Designing a minibinder against a Bacteroides uniformis glycoside hydrolase domain

The target is a glycoside hydrolase family 97 C-terminal domain-containing protein from Bacteroides uniformis.

Target sequence: MENHLTSLCDTPKAYEGQPGFEVLRTVPGTWDEIRVPLARMNEHVTVARRSGSDWWVGSLNNGAERNLKLELDFLSEGDYQATIYTDAEDVDRNPNHLDRQVRKVTRKDIIELNLAKDGGALLHIRRL

Starting binder sequence: DKEKIEKEFDKTMDKMEKPFDKFMKAPNDKISAKEKRKIRKQLFKDMMKSLKKLEELKEKLAKQ

Predicted structure:
């Protein structure tokens, strides 16, 4: 049996070509709140969903690369850890290639999302 | 009338749940790069349909 994504997430290496698998394992089955903090018709959309104190954010892009500034004012007061997965610049050749970043943030912070052509970003924002 | 529009807004937001969940739970190491791109393009189209509805409802609210 393939012990899928959990064991791969523990090794620092295999994220090349394997997008978003850690996020898939932890996404809740139910949601308390949904927001659309960023969107422009036919260009991009970013949806944020809350389950308990945690937020899960997905951003999808069209065929033009762009830089987006995601304001985090949908968060409650407090400290959070944001784990950010972005498709790499070669996403149109290798859609599984992800870049990963971890940051400490609050509701006052802004996360810049550098989205490749036909790429996206996944964020898990965990209350600390 | 405001309340009716707000309820329709919430319903439209709920319709984005499936595409969002598919995006967050997208298959990982078991599907080809080509198949993943196809899934993302379909999810983008689905989200744009919902976003269009949300923009229409937001405009209605702004007009009173």
């Amino acid at each position: 049996m393939e012990n899928h994504l959990t064991s791969l997430c523990d090794t620092p290496k295999a994220y090349e070509g394997q997008p978003g698998f850690e996020v898939l394992r932890t996404v809740p089955g139910t949601w308390d709140e949904i927001r659309v903090p960023l969107a422009r018709m036919n260009e991009h959309v970013t949806v944020a969903r809350r389950s308990g104190s945690d937020w899960w954010v997905g951003s999808l892009n069209n065929g033009a690369e762009r830089n987006l500034k995601l304001e985090l004012d949908f968060l409650s007061e407090g400290d959070y850890q944001a784990t950010i997965y972005t498709d790499a610049e070669d996403v149109d050749r290798n859609p599984n290639h992800l870049d990963r970043q971890v940051r400490k943030v609050t509701r006052k912070d802004i996360i810049e999302l550098n989205l490749a052509k036909d790429g996206g970003a996944l964020l898990h924002i965990r209350r600390l | 009338d405001k309340e009716k529009i707000e309820k329709e807004f919430d319903k439209t937001m709920d319709k984005m749940e499936k595409p969002f969940d598919k995006f967050m739970k997208a298959p990982n190491d078991k599907i080809s790069a080509k198949e993943k791109r196809k899934i993302r393009k379909q999810l983008f189209k689905d989200m744009m349909k919902s976003l269009k509805k949300l923009e229409e409802l937001k405009e209605k609210l702004a007009k009173q």

All structures here are computed, and every reported effect comes from a model's assessment of the interface rather than from measurement.

Q: The starting design is the first parent. What do S50N and E55L, both in its second helix, do?

A: Predicted binding is essentially unchanged. Neither serine nor asparagine at 50 engages the target. Leu55 rests against the target's Met41, which the glutamate only grazed, but this hydrophobic contact brings no evident benefit. The parent stays.

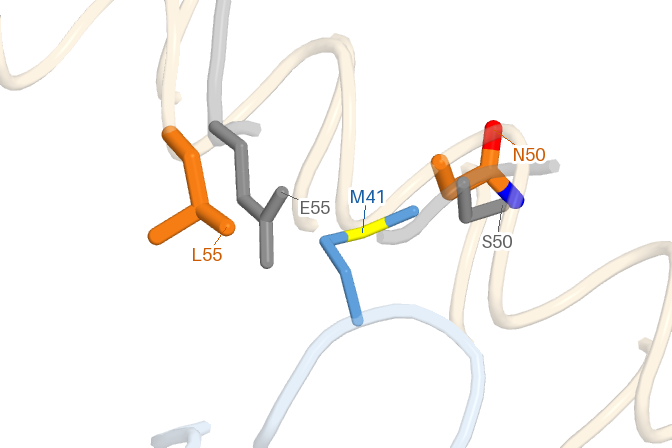
E55L and S50N near the target's Met41, with old side chains gray, new ones orange and target residues blue. In every panel, a dashed line is a polar contact in that particular model; the discussion ignores those that don't recur across predictions.

Q: What happens with M24E in the first helix and K36F in the second?

A: Predicted binding is reduced, so both are dropped. Met24 lay against the target's Trp56 and Leu122. Glutamate keeps Leu122 but trades Trp56 for a salt bridge to Arg49, and a charge may sit poorly on this hydrophobic patch. Phe36 adds the target's Val91 to the lysine's Pro95 contact.

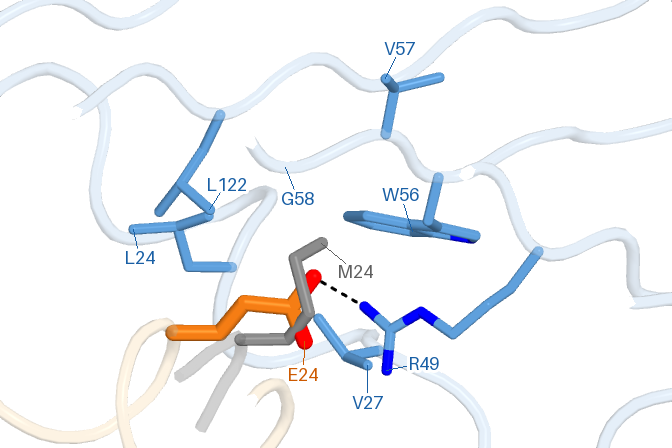
M24E beside the target's Arg49, Trp56 and Leu122.

Q: How does a design with F20M, D21W and K36M fare?

A: It is set aside, with reduced predicted binding. Phe20 touched the target's Trp31, Val47, Arg49, Trp56 and Val57; as the binder shifts, methionine keeps only Val47 and moves toward Gly58, Ser59 and Leu60. Trp21 swaps the aspartate's hydrogen bond to Trp31 for contacts with Val27, Trp56 and Leu122. Met36 still meets Pro95. Disturbed packing along the first helix may be the cost.

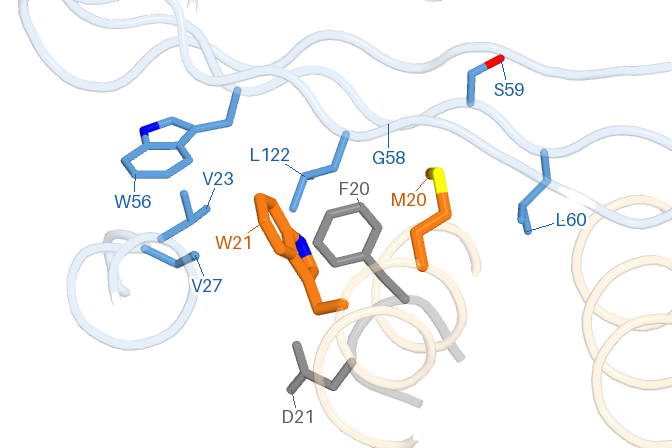
F20M and D21W near the target's Val27, Trp56 and Leu60, with the old binder laid onto the new pose.

Q: What about E6I and P27M, both in the first helix?

A: Predicted binding is improved, and this design becomes the parent. Position 6 stays clear of the target. Pro27 also made no lasting contact, but methionine reaches the target's Tyr85, Leu98, Ala121 and Leu122. Filling that hydrophobic patch is the likelier explanation, though the mutations are not separated.

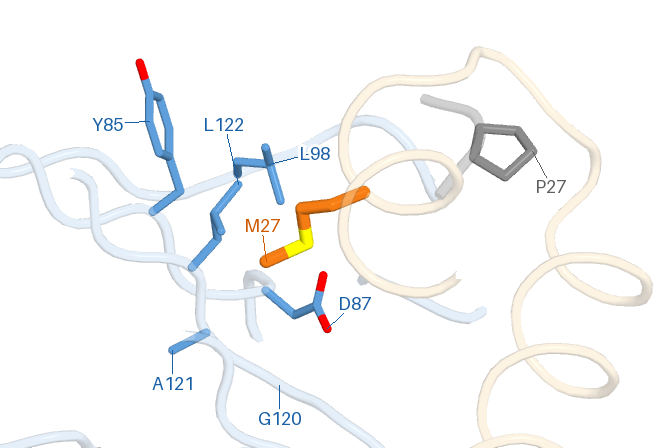
P27M among the target's Tyr85, Leu98, Ala121 and Leu122, with the old binder laid onto the new pose.

Q: What follows from F20T and R37N, one on each helix?

A: Predicted binding is greatly reduced, and the parent is kept. The model cannot place this binder reliably. Phe20 had covered the target's strands around Val47 and Trp56, and Arg37 had formed a salt bridge with the target's Asp92. Small, polar threonine probably cannot fill the ring's space, though the lost charge may also count.

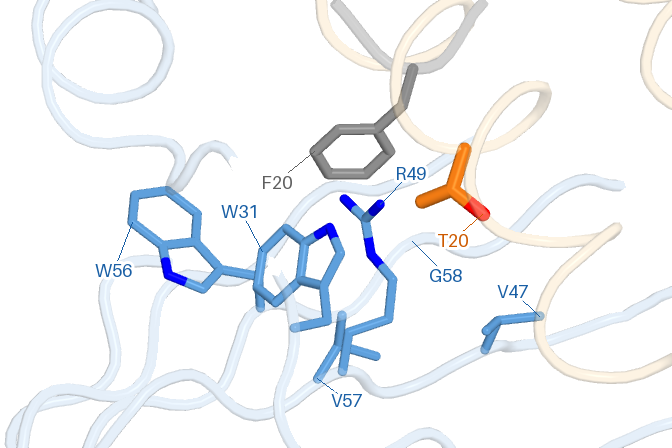
F20T with the target's Val47, Arg49, Trp56 and Val57.

Q: How do M16T and L43W compare with the parent?

A: They give reduced predicted binding and are discarded. Thr16 exchanges methionine's contact with the target's Val36 for a hydrogen bond to Arg49. Trp43 covers the target's Val45, Val47 and Leu60, where leucine only brushed Leu60. Its bulk may displace the binder, whose Phe23 leaves the target's Gly120 and Ala121.

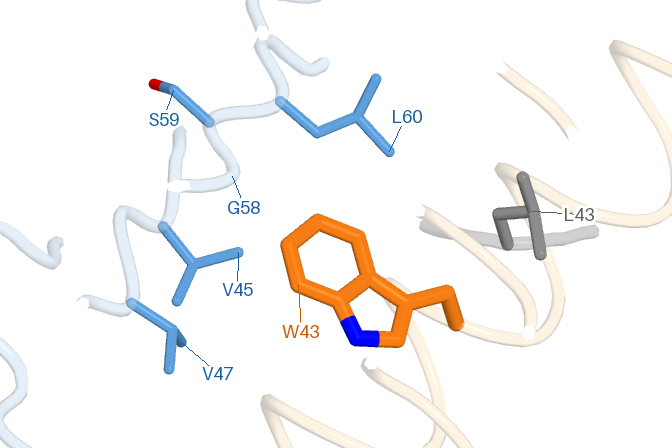
L43W over the target's Val45, Val47 and Leu60.

Q: What if the first helix takes F9W and E17F?

A: The parent stays, because predicted binding is reduced. Phe9 skimmed the target's Cys9, and tryptophan finds no steady partner. Phe17 lies against the target's Ile34 and Arg49, giving up Glu17's salt bridge and backbone hydrogen bond with Arg49. The large ring may unsettle the helix's fit, since the binder's Phe20 loses Val47 and its Met24 loses Trp56.

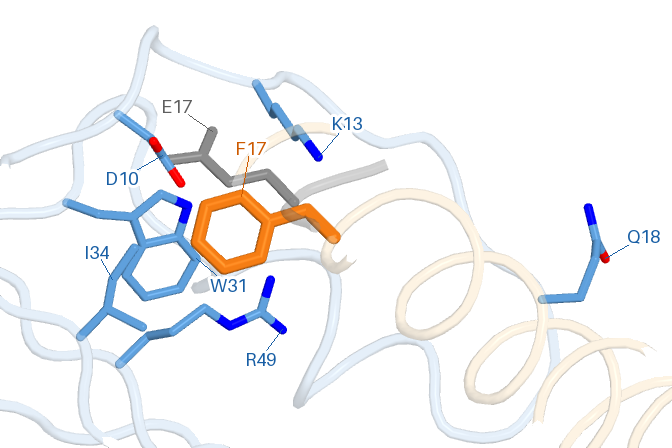
E17F near the target's Trp31, Ile34 and Arg49.

Q: What is the effect of D21K with L54T?

A: Predicted binding is reduced, and neither is retained. Asp21 formed a salt bridge with the target's Arg49, whereas lysine has no stable contact. Placing one positive charge near another plausibly explains the result. Position 54, in the second helix, is off the interface with either residue.

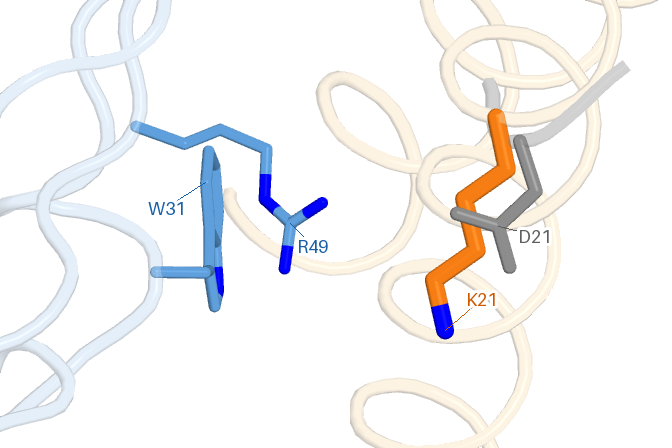
D21K beside the target's Trp31 and Arg49.

Q: What do E17A and P19L do in the first helix?

A: With improved predicted binding, this design is the new parent. Ala17 loses the salt bridge to the target's Arg49 but keeps the backbone hydrogen bond. Position 19 contacts the target in neither form, although replacing proline may steady the helix. As the binder resettles, its Phe20 and Asp21 both engage the target's Trp31.

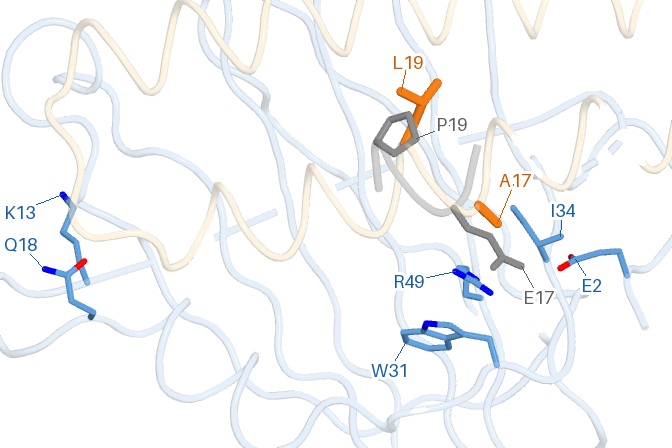
E17A and P19L, with the target's Trp31, Ile34 and Arg49.

Q: How about D14A in the first helix and R40K in the second?

A: Predicted binding is improved, and both are carried forward. Position 14 has no regular partner before or after, though alanine generally favors helices. Lys40 preserves arginine's salt bridge to the target's Asp87 and also leans on Leu60. Its slimmer tip may suit this mix of charged and hydrophobic surface.

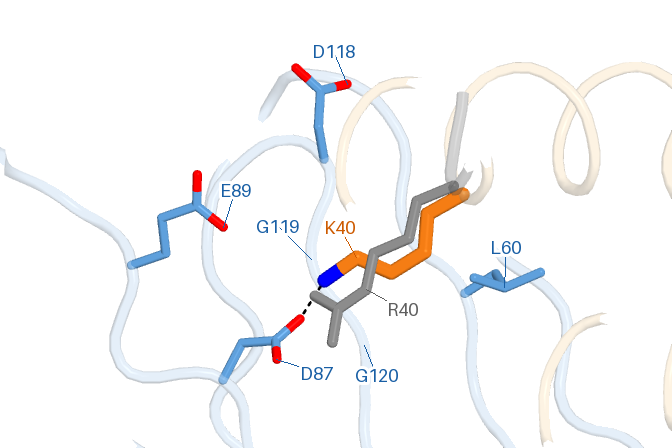
R40K with the target's Leu60 and Asp87.

Q: What comes of combining F20L, M24I and K36F?

A: The combination shows improved predicted binding and becomes the parent. Leu20 gives up the target's Trp31 but keeps Val47, Arg49, Trp56 and Val57. Ile24 holds Trp56 and exchanges Val27 for Leu122. Phe36 meets Leu98, where lysine hardly reached Pro95. The hydrophobic surfaces may fit together better, but no single mutation can take the credit.

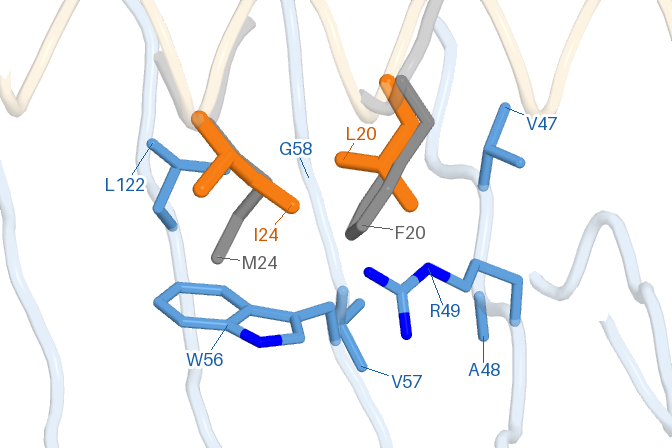
F20L and M24I near the target's Val47, Trp56 and Leu122, with the old binder laid onto the new pose.

Q: What do F44V and L51F do in the second helix?

A: They leave predicted binding greatly reduced and are rejected. Phe44 spanned the target's Asn42, Glu43, His44, Leu60, Asn61 and Asn62, while valine reaches just Leu60 and Asn62. Phe51 keeps leucine's contacts with Ala39, Met41 and Val45, but trades Phe21 for Arg40. Losing the broad ring at 44 seems the larger problem.

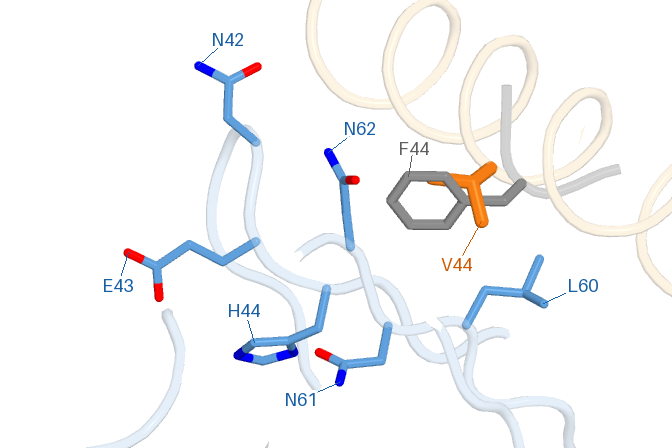
F44V with the target's Asn42, Glu43, His44, Leu60, Asn61 and Asn62.

Q: What happens when L20F is paired with K40I?

A: Predicted binding is greatly reduced, so the parent stands. Phe20 keeps leucine's partners and adds the target's Gly58. Ile40 still touches Leu60 and Gly119 and gains Asp118, but cannot form a salt bridge with Asp87. Earlier parents accommodated Phe20, which points toward the lost charge, although the ring may fit this parent less well.

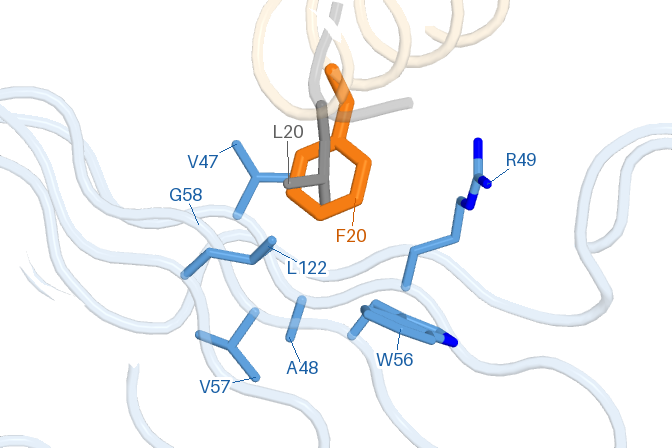
L20F among the target's Val47, Arg49, Trp56 and Gly58.

Q: And L20A with K40Y?

A: Predicted binding is greatly reduced, and both are dropped. No dependable bound arrangement emerges. Alanine is probably too small to replace Leu20 against the target's Val47 and Trp56, and tyrosine lacks the charge that paired Lys40 with Asp87. Either change could be responsible.

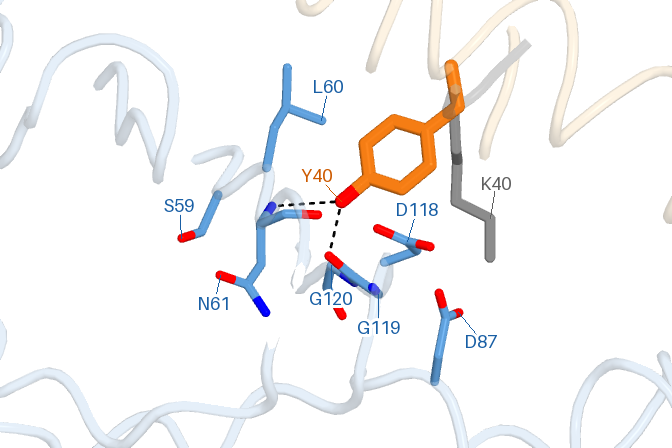
K40Y near the target's Leu60, Asp87 and Gly119.

Q: How does the first helix respond to M13Y, M16W and F23K?

A: This design has greatly reduced predicted binding and goes no further. Its position on the target is uncertain. In the parent, Met13 touches the target's Val23, Ile34, Arg35 and Val36, Met16 touches Val36 and Val47, and Phe23 covers Leu60, Gly120, Ala121 and Leu122. Rigid rings may crowd the methionine sites, while lysine would bring a charge onto a nonpolar surface.

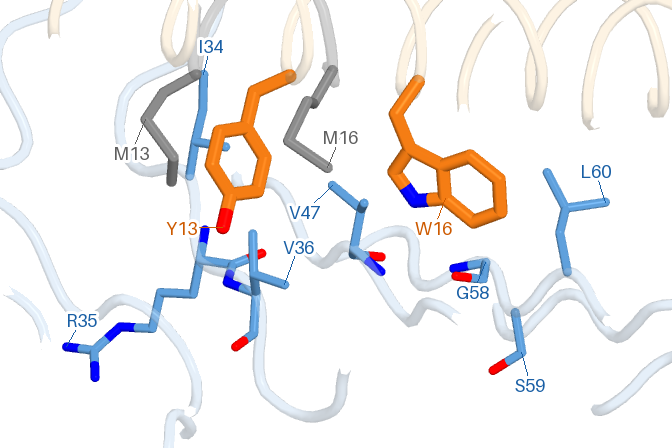
M13Y and M16W near the target's Ile34, Val36 and Val47, with the variant laid onto the earlier design's pose.

Q: What if M27P and F36K restore two starting residues?

A: Predicted binding is greatly reduced, and the parent remains. Proline loses methionine's hold on the target's Trp56, Tyr85, Leu98 and Leu122. Lys36 hydrogen-bonds to Asn96 instead of lying against Leu98. Together with the earlier gains, this suggests that covering the patch around Leu98 matters.

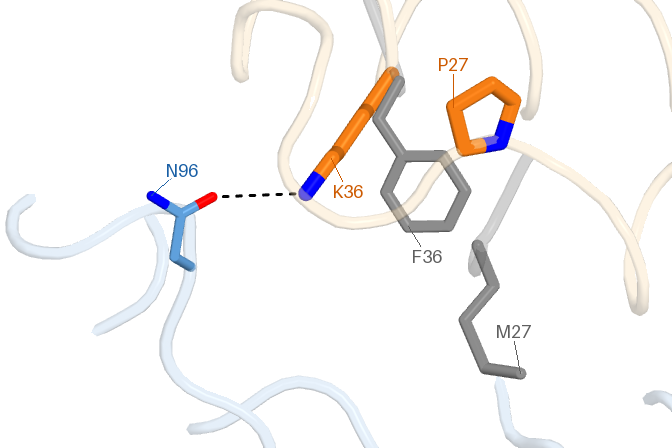
M27P and F36K with the target's Asn96, the old binder laid onto the new pose.

Q: What do M16L and K58R change?

A: Predicted binding is about the same, so neither is adopted. Leu16 keeps the target's Val47 but lets go of Val36. Near the end of the second helix, Arg58 contacts the target's Pro19 and Phe21, where lysine only grazed Phe21. The changes may be minor or may offset each other.

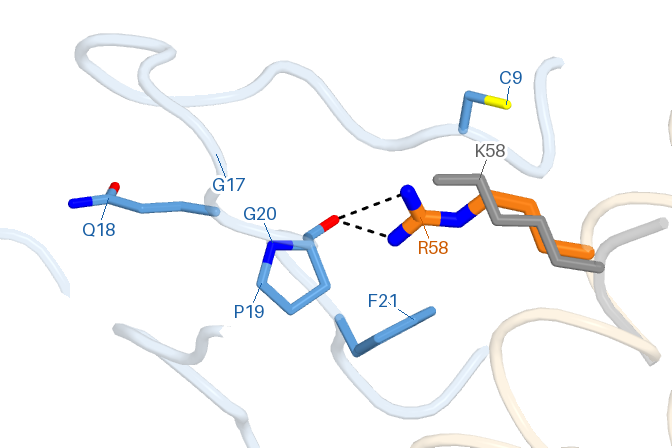
K58R beside the target's Pro19 and Phe21.

Q: How do R37Q and M48I fare in the second helix?

A: The parent stays, with predicted binding effectively unchanged. Gln37 preserves arginine's hydrogen bond to the backbone of the target's Lys117 and adds contact with Asp118. Ile48 keeps Asn42 but loses Met41 and Val45, a smaller footprint that appears tolerable here.

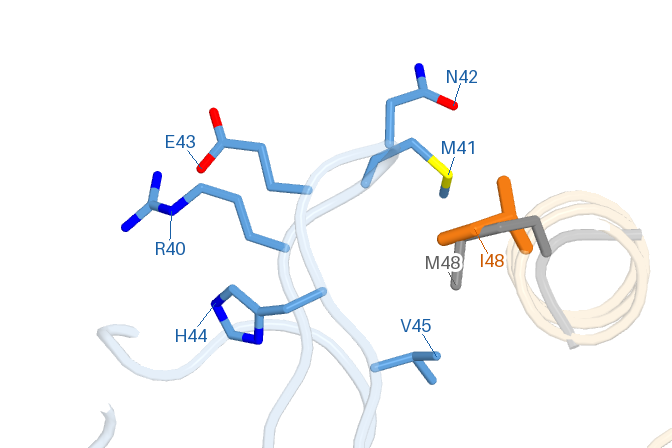
M48I near the target's Met41, Asn42 and Val45.

Q: What about K18E together with R37Q?

A: Predicted binding is largely unchanged, and the parent is retained. In the first helix, Glu18 only brushes the target's Trp31, on which lysine rested. Gln37 hydrogen-bonds to the backbone of Asp118 instead of Lys117. Neither site seems to need a positive charge.

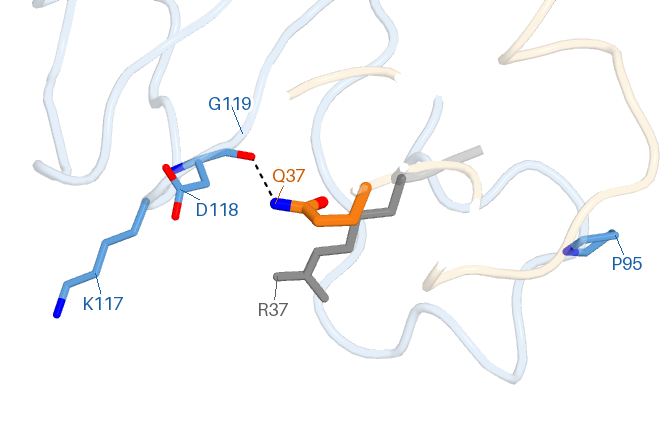
R37Q beside the target's Lys117 and Asp118.

The best design overall carries E6I, D14A, E17A, P19L, F20L, M24I, P27M, K36F and R40K. Its predicted binding is greatly improved over the start, and its interface is modelled with confidence.

Final binder sequence: DKEKIIKEFDKTMAKMAKLLDKFIKAMNDKISAKEFRKIKKQLFKDMMKSLKKLEELKEKLAKQ

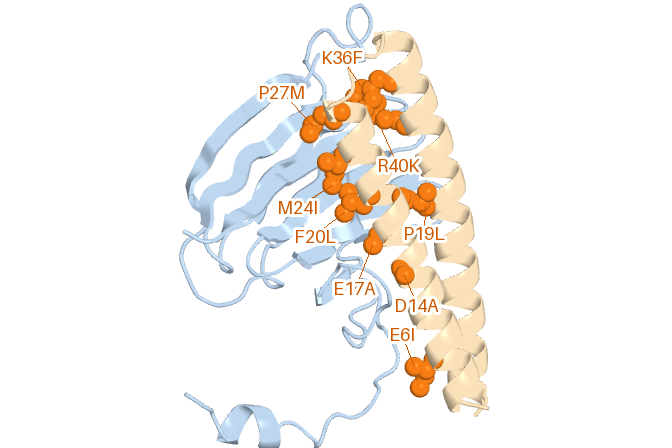
The final complex, with the target pale blue, the binder pale orange and side chains that differ from the start as orange spheres.

The predictions favor a well-fitted hydrophobic face on both helices, though mutations made in groups leave individual roles inferred. On the binder's first helix, that means methionine at 13, methionine or leucine at 16, leucine or phenylalanine at 20, phenylalanine at 23, isoleucine or methionine at 24, and methionine at 27. These cover the target from Ile34 and Val47 across Trp56 to Leu98 and Leu122. On the second helix, they favor Phe36 against the target's Leu98, Phe44 over Leu60 and its neighbors, and Met47 and Leu51 around Val45.

The favored charges are the binder's Asp21 facing the target's Arg49 and its Lys40 facing Asp87, while position 37 accepts arginine or glutamine. The predictions argue against shrinking 20 or 44, putting charges at 23 or 24, returning proline to 27, reversing the charge at 21 or removing it at 40, and placing large rings at 13, 16, 17 or 43.